Scientist: The target is ArsD, the arsenical resistance operon transcriptional repressor from Bacillota: MKKMYIYEGAMCCSTGVCGPSPDEELMRVSTLVDKLKKSGASIERYNLTNNTKEFVENKTVNSLLDEKGEDVLPVVIVDDEVVMTAKYPSNEEFYEMLFLDGDAIEETNNDGGSCCSGSGCCC

The starting nanobody, numbered sequentially along the chain, is: QVQLQESGGGLVQAGGSLRLSCAASGSIESTNNDGWYRQAPGKQREFVAISDDEWVLVAGSVKGRFTISRDNAKNTVYLQMNSLEPEDTAVYYCNVGEDPEQYWGQGTQVTVSA

Folding the sequences together gives this model.
Amino acid sequence: MKKMYIYEGAMCCSTGVCGPSPDEELMRVSTLVDKLKKSGASIERYNLTNNTKEFVENKTVNSLLDEKGEDVLPVVIVDDEVVMTAKYPSNEEFYEMLFLDGDAIEETNNDGGSCCSGSGCCC
Amino acid sequence: QVQLQESGGGLVQAGGSLRLSCAASGSIESTNNDGWYRQAPGKQREFVAISDDEWVLVAGSVKGRFTISRDNAKNTVYLQMNSLEPEDTAVYYCNVGEDPEQYWGQGTQVTVSA
């Protein structure tokens, strides 16, 4: 099973709903990550405000921040490889990064997710 | 239980300097994680500078102009702000610590006029 780590920018709260207007992308990501974790995916999220030590301890993330600054976030790492920087994956990209490289059969199935059309996709 | 109190804000002309202080009610030597954040009207709170021990990250918009530091003997965290611009106008908040033990101050207003 692949392990995903998402290193995110500073936040006033972990849900992405803070301040005068909601951040729709962070809400989308939080909803999807929750669904994927309930389906058995291994996803960890760290943000600069609440989880600073995780950034200091990861040499890859630390070096990206030293070189490019905070605009490099979010940084998505799957099995020790950086797969995306500076944006959150789309729902389809999340699925592909976690399941498609190999035997991604468990769920997609489709069913709970509902989201796929036809054969193959899901959620 | 630690309480944080910011001070040093105020009105300043563009190009000027301010030093913000964040005084803790008790010892903060047990944690080395410090941060300064700011929130302008109608915007979300954004980070300004974060440090953890010797590691420091400063937001790109203020890099080279703002410096975070700490004095454990005084239980105080500082933000030195130089070459201030009107776009730096905001309420500035300090914090110390990280999950699960993180403390925030109440904020201090910085206003930079042309």

Colleague: All structures and binding effects here are computed, not measured.

Scientist: Would the nanobody swaps W55→L and E98→V be expected to raise or lower binding?

Colleague: They're predicted to lower it sharply. In the starting design, CDR2's W55 lies against target L48, T52, V56, N62 and L65, while CDR3's E98 hydrogen-bonds to the backbone of target T52 and K53. The variant has no reliable pose, so neither swap can be singled out.

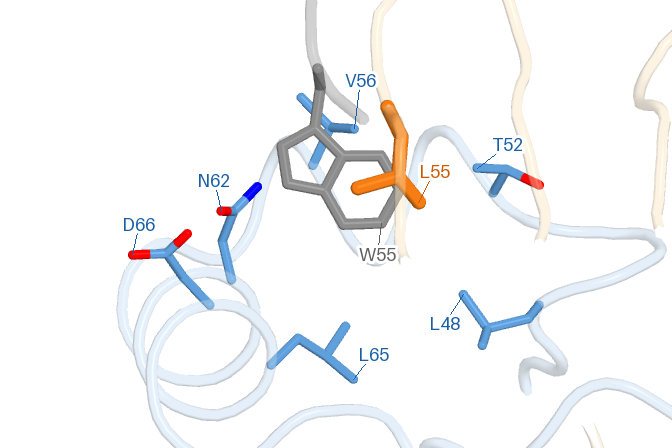
W55→L near target L48, V56 and L65, with the old side chain gray, the new one orange and target residues blue. Dashes in these pictures mark polar contacts in a single prediction; the text counts only contacts that most of the models share.

Scientist: With N33→Y, E98→L and D99→P, is predicted binding stronger or weaker?

Colleague: Much weaker, again without a trustworthy pose. CDR1's N33 normally hydrogen-bonds to target T52, and D99 pairs backbones with target N50. Tyrosine may crowd the site, and proline lacks a backbone NH to donate.

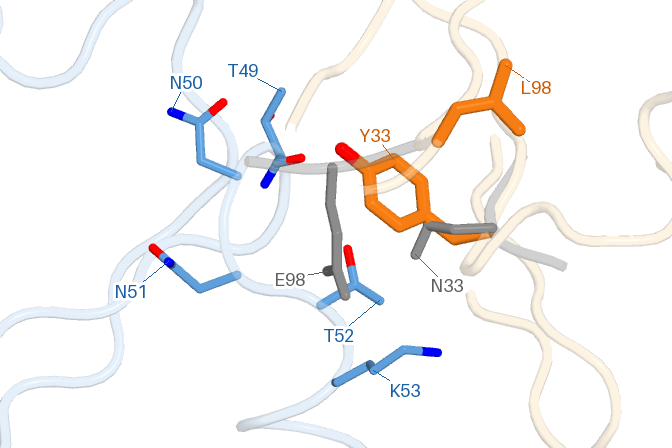
N33→Y and E98→L near target N50, T52 and K53, overlaid on the earlier pose.

Scientist: How do D52→Y, G97→V and E98→I compare with the incumbent, our best design so far?

Colleague: They're predicted to outperform it and are carried forward. Where D52 in CDR2 touches only target V56, tyrosine's ring also covers target T52 and K53. V97 grazes target T49 and N50, and I98 makes no lasting contact, so E98's hydrogen bonds appear dispensable. The broader packing may help, but the swaps share the credit.

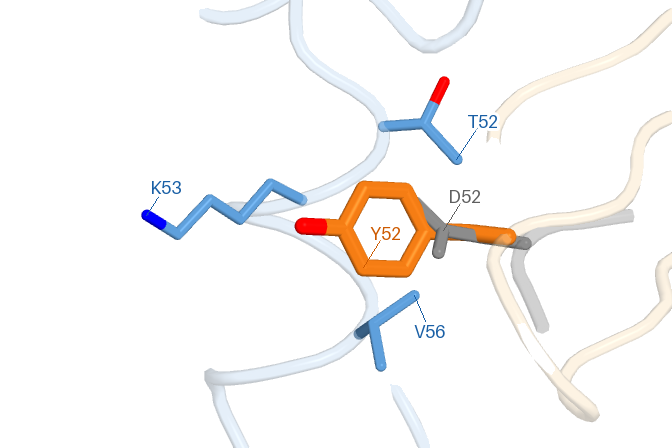
D52→Y beside target T52, K53 and V56.

Scientist: Is predicted binding preserved with I50→F and L57→Y in CDR2?

Colleague: No, it's expected to fall steeply. F50 adds target A10 and T49 to its L48 contact. Y57 hydrogen-bonds to target E70 but leaves L48, and the nanobody's W55 loses target L65. Despite the new contacts, the rings may disrupt that hydrophobic fit.

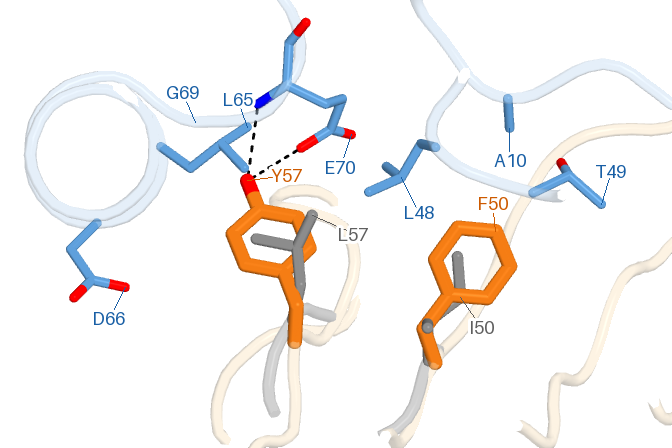
I50→F and L57→Y near target L48, L65 and E70.

Scientist: Would I50→K and W55→F move computed binding up or down?

Colleague: Far down, most likely. K50 trades packing against target L48 for hydrogen bonds to target T49 and T52, while the nanobody's N33 loses its bond to T52. Phenylalanine keeps tryptophan's packing but cannot donate its hydrogen bond to target N62. Those losses, or a partly buried charge, could be responsible.

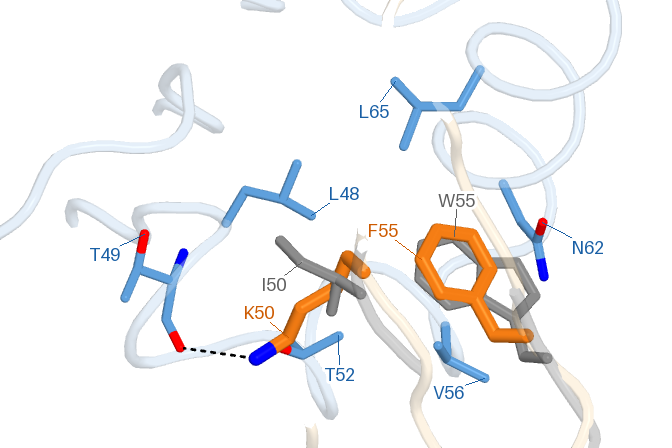
I50→K and W55→F near target T49, T52 and N62.

Scientist: Stronger or weaker with N32→D, W55→L and L57→V?

Colleague: Weaker, as modelled. CDR1's position 32 stays off the target. V57 keeps target L48 and L65 and adds E70, but L55 holds only V56 and L65, giving up T52 and N62. Leucine probably covers too little of this surface.

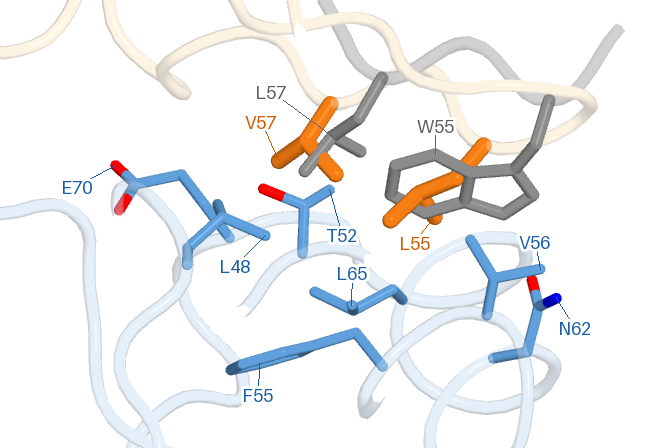
W55→L and L57→V near target L48, V56, N62 and L65.

Scientist: How does W55→L with L57→I measure up?

Colleague: Its predicted affinity falls far short. The pose shifts, leaving L55 touching only target V56, while I57 moves from target L48 toward target F55 and V56. The nanobody's G60 also loses its backbone bond to target E70. Positions 55 and 57 seem to seat the loop together.

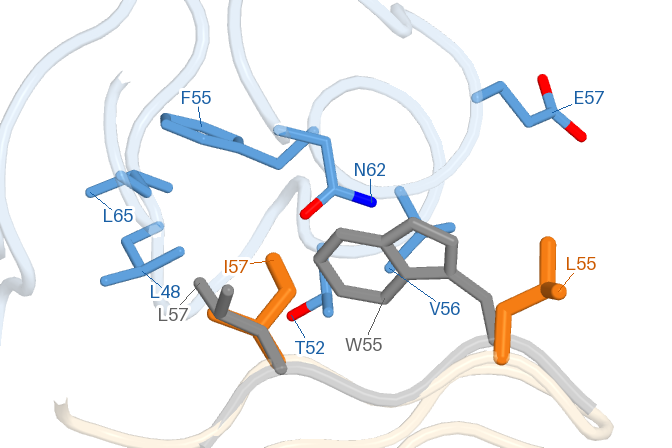
W55→L and L57→I near target F55, V56 and L65, with the old binder overlaid on the new pose.

Scientist: Does modelled binding hold up with I50→V and Y52→G?

Colleague: Yes, it's predicted to be essentially preserved, and the incumbent stays. The pose shifts, V50 moves from target L48 to T52, and glycine gives up all of tyrosine's packing. The nanobody's N33 gains a bond to target T49's backbone, but Y37 and W55 lose hydrogen bonds. The contacts don't explain the tie, though Y52 looks less than essential.

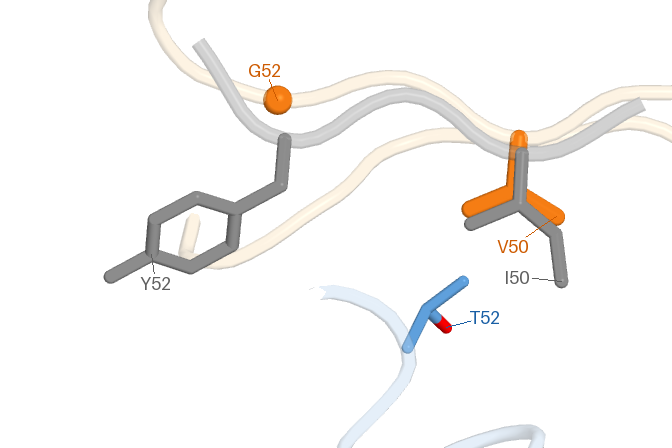
I50→V and Y52→G near target T52, with the old binder overlaid on the new pose.

Scientist: Are V97→F and Q102→K in CDR3 predicted to raise or lower binding?

Colleague: Probably neither, so they aren't kept. F97 finds no stable contact, but valine had little to lose. Q102's hydrogen bond to target N50 gives way to lysine's bond to the T49 backbone, plausibly an even trade.

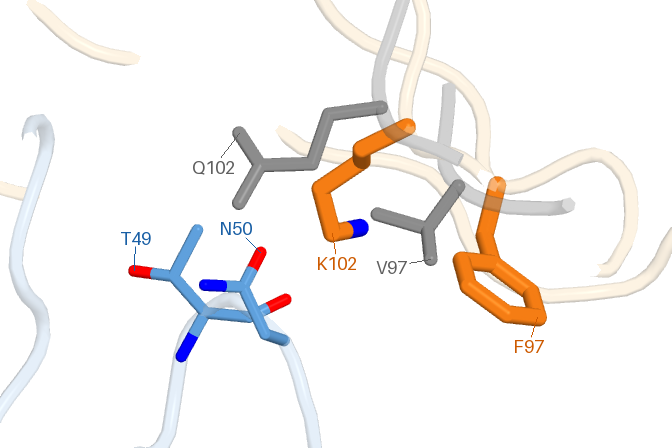
V97→F and Q102→K near target T49 and N50.

Scientist: Which word fits D34→M with P100→G, stronger or weaker?

Colleague: Stronger, by prediction, making this the incumbent. CDR1's position 34 stays out of contact. Unlike P100, G100 in CDR3 makes a backbone hydrogen bond to target N50, and the nanobody's N33 and V97 gain contacts with target T49. Removing proline may let the loop settle, though methionine could contribute indirectly.

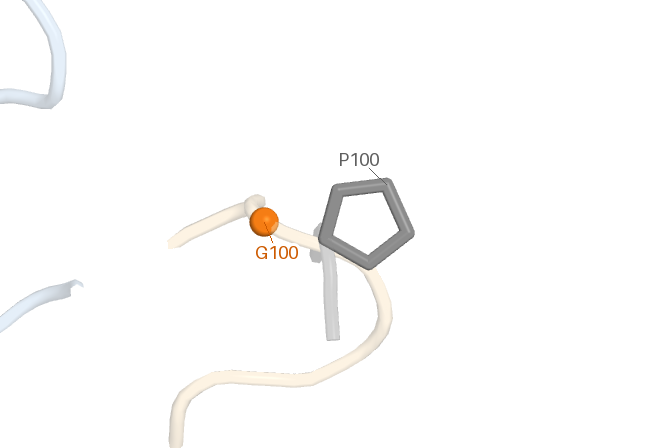
P100→G, with no target residue near enough to be drawn.

Scientist: How do Y52→P, W55→Y and L57→F compare with that incumbent?

Colleague: They're computed to bind far less well. P52 retains only target T52, and Y55 only V56. F57 leaves target L48 and spreads over T52, V56 and N62, tryptophan's former partners. Apparently a ring at 57 cannot make up for these losses.

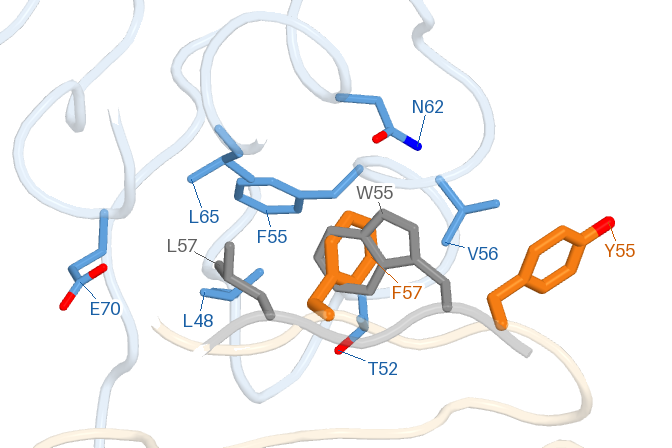
W55→Y and L57→F near target T52, V56, N62 and L65.

Scientist: Is computed binding maintained with W55→L and Q102→S?

Colleague: No, a large drop is predicted. L55 again touches only target V56. Serine keeps the hydrogen bond to target N50 but loses glutamine's bond to the M11 backbone and its packing against C13, T49 and N50. Both side chains may simply be too short.

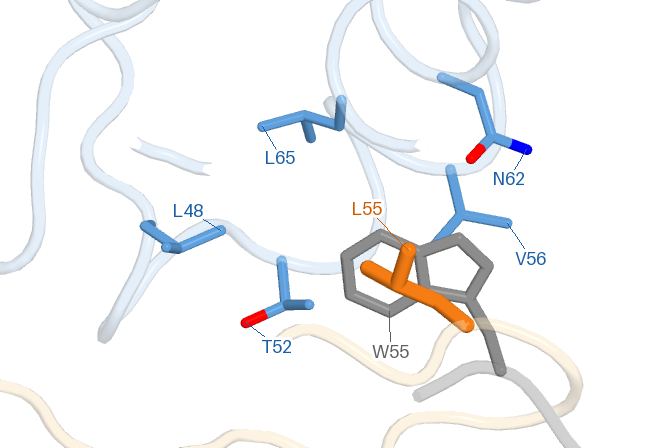
W55→L near target T52, V56, N62 and L65.

Scientist: Would Y52→H and L57→Q be expected to raise or lower binding?

Colleague: They're predicted to lower it greatly. Histidine keeps tyrosine's partners, target T52, K53 and V56. Q57 hydrogen-bonds to target L65's backbone but loses L48. I suspect the polar amide suits that greasy spot poorly, though its effect isn't isolated.

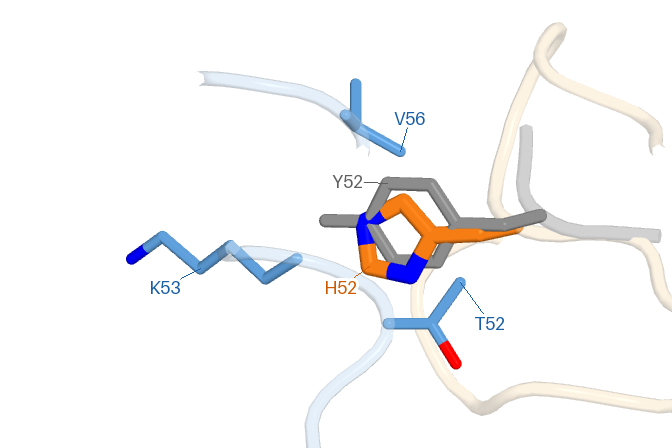
Y52→H beside target T52, K53 and V56.

Scientist: Is predicted binding stronger or weaker with N33→S and G100→F?

Colleague: It's modelled as stronger, and both are carried forward. S33 still hydrogen-bonds to and nestles against target T52, but drops asparagine's bond to the T49 backbone. F100 keeps the backbone bond to target N50, so glycine isn't required. The contacts leave the gain unexplained.

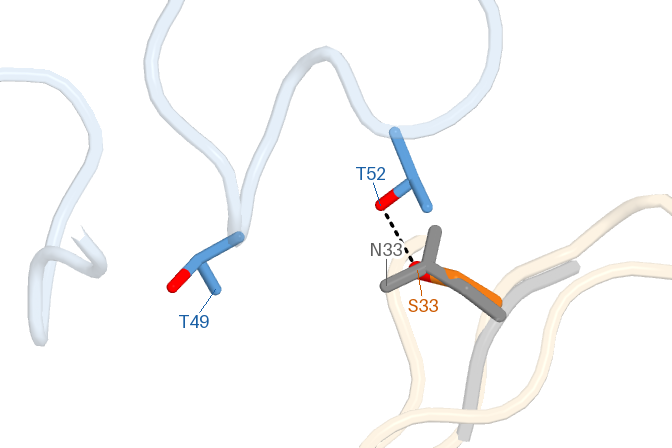
N33→S near target T49 and T52.

Scientist: How does S33→V with V97→F fare against the incumbent?

Colleague: Far worse in predicted affinity. Valine touches target T52 but cannot hydrogen-bond to it, and position 97 moves from target T49 to N50. The nanobody's W55 and L57 lose packing against target N62 and L65, respectively. F97 was tolerated alongside K102, so position 33 is the likelier cause.

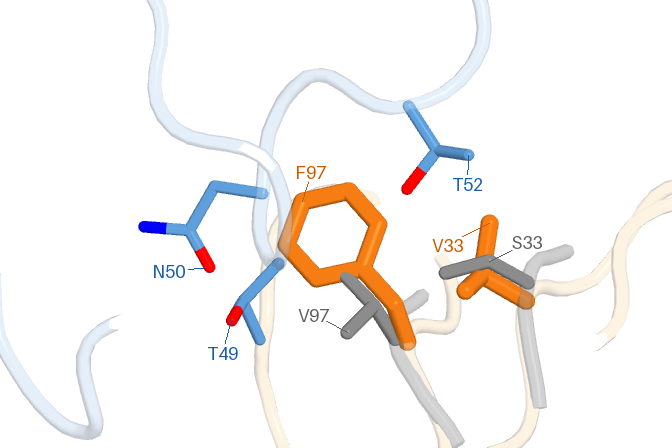
S33→V and V97→F near target T49, N50 and T52.

Scientist: Is modelled binding preserved with S33→T, Y52→D and A59→Y?

Colleague: No, it's expected to be much reduced, and no dependable pose emerges. Threonine adds a branch beside target T52, aspartate removes the ring, and tyrosine replaces a CDR2 alanine that just brushes target E70. Crowding is possible, but the cause is unresolved.

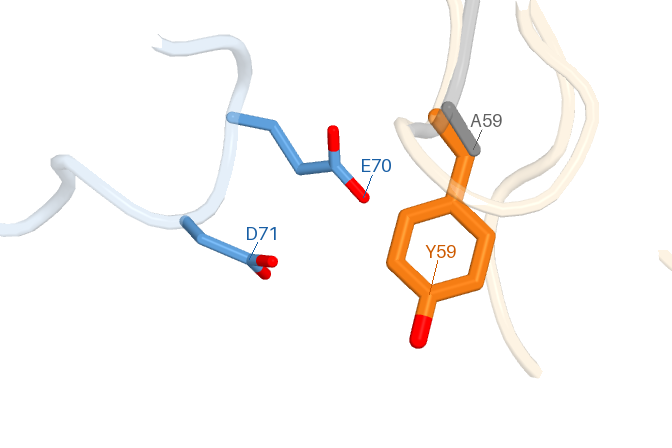
A59→Y near target E70 and D71, overlaid on the earlier pose.

Scientist: Which design comes out best overall?

Colleague: The one carrying N33→S, D34→M, D52→Y, G97→V, E98→I and P100→F, predicted to bind far better than the start: QVQLQESGGGLVQAGGSLRLSCAASGSIESTNSMGWYRQAPGKQREFVAISYDEWVLVAGSVKGRFTISRDNAKNTVYLQMNSLEPEDTAVYYCNVVIDFEQYWGQGTQVTVSA

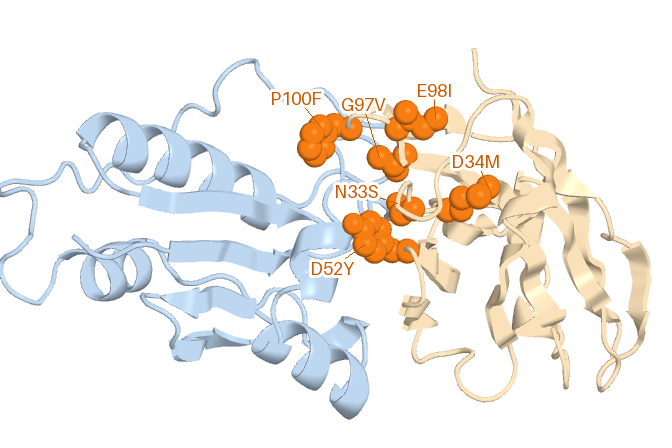
The final complex, with the target pale blue, the nanobody pale orange and side chains differing from the start as orange spheres.

Scientist: What does this target want from a binder?

Colleague: The predictions favor a hydrophobic CDR2 against the target's helical surface. W55 covers target T52, V56 and L65 and hydrogen-bonds to N62, while L57 meets target L48 and L65. Every round replacing either fares worse, though always with multiple swaps. Position 50 seems to prefer a modest aliphatic side chain, and tyrosine at 52 fits without being indispensable.

Around that patch, they favor a small, unbranched polar residue at 33 bonding to target T52, a backbone at 100 free to bond to target N50, and Q102 reaching target M11, C13 and N50. The framework supports these, with Y37 bonding to target T49, R45 and W104 against C12, and F47 against A10, L48 and E70.

The models argue against shrinking W55, putting rings or polar groups at 57, bulk or charge at 50, and bulk or branching at 33. Extra contacts alone don't ensure better predicted binding.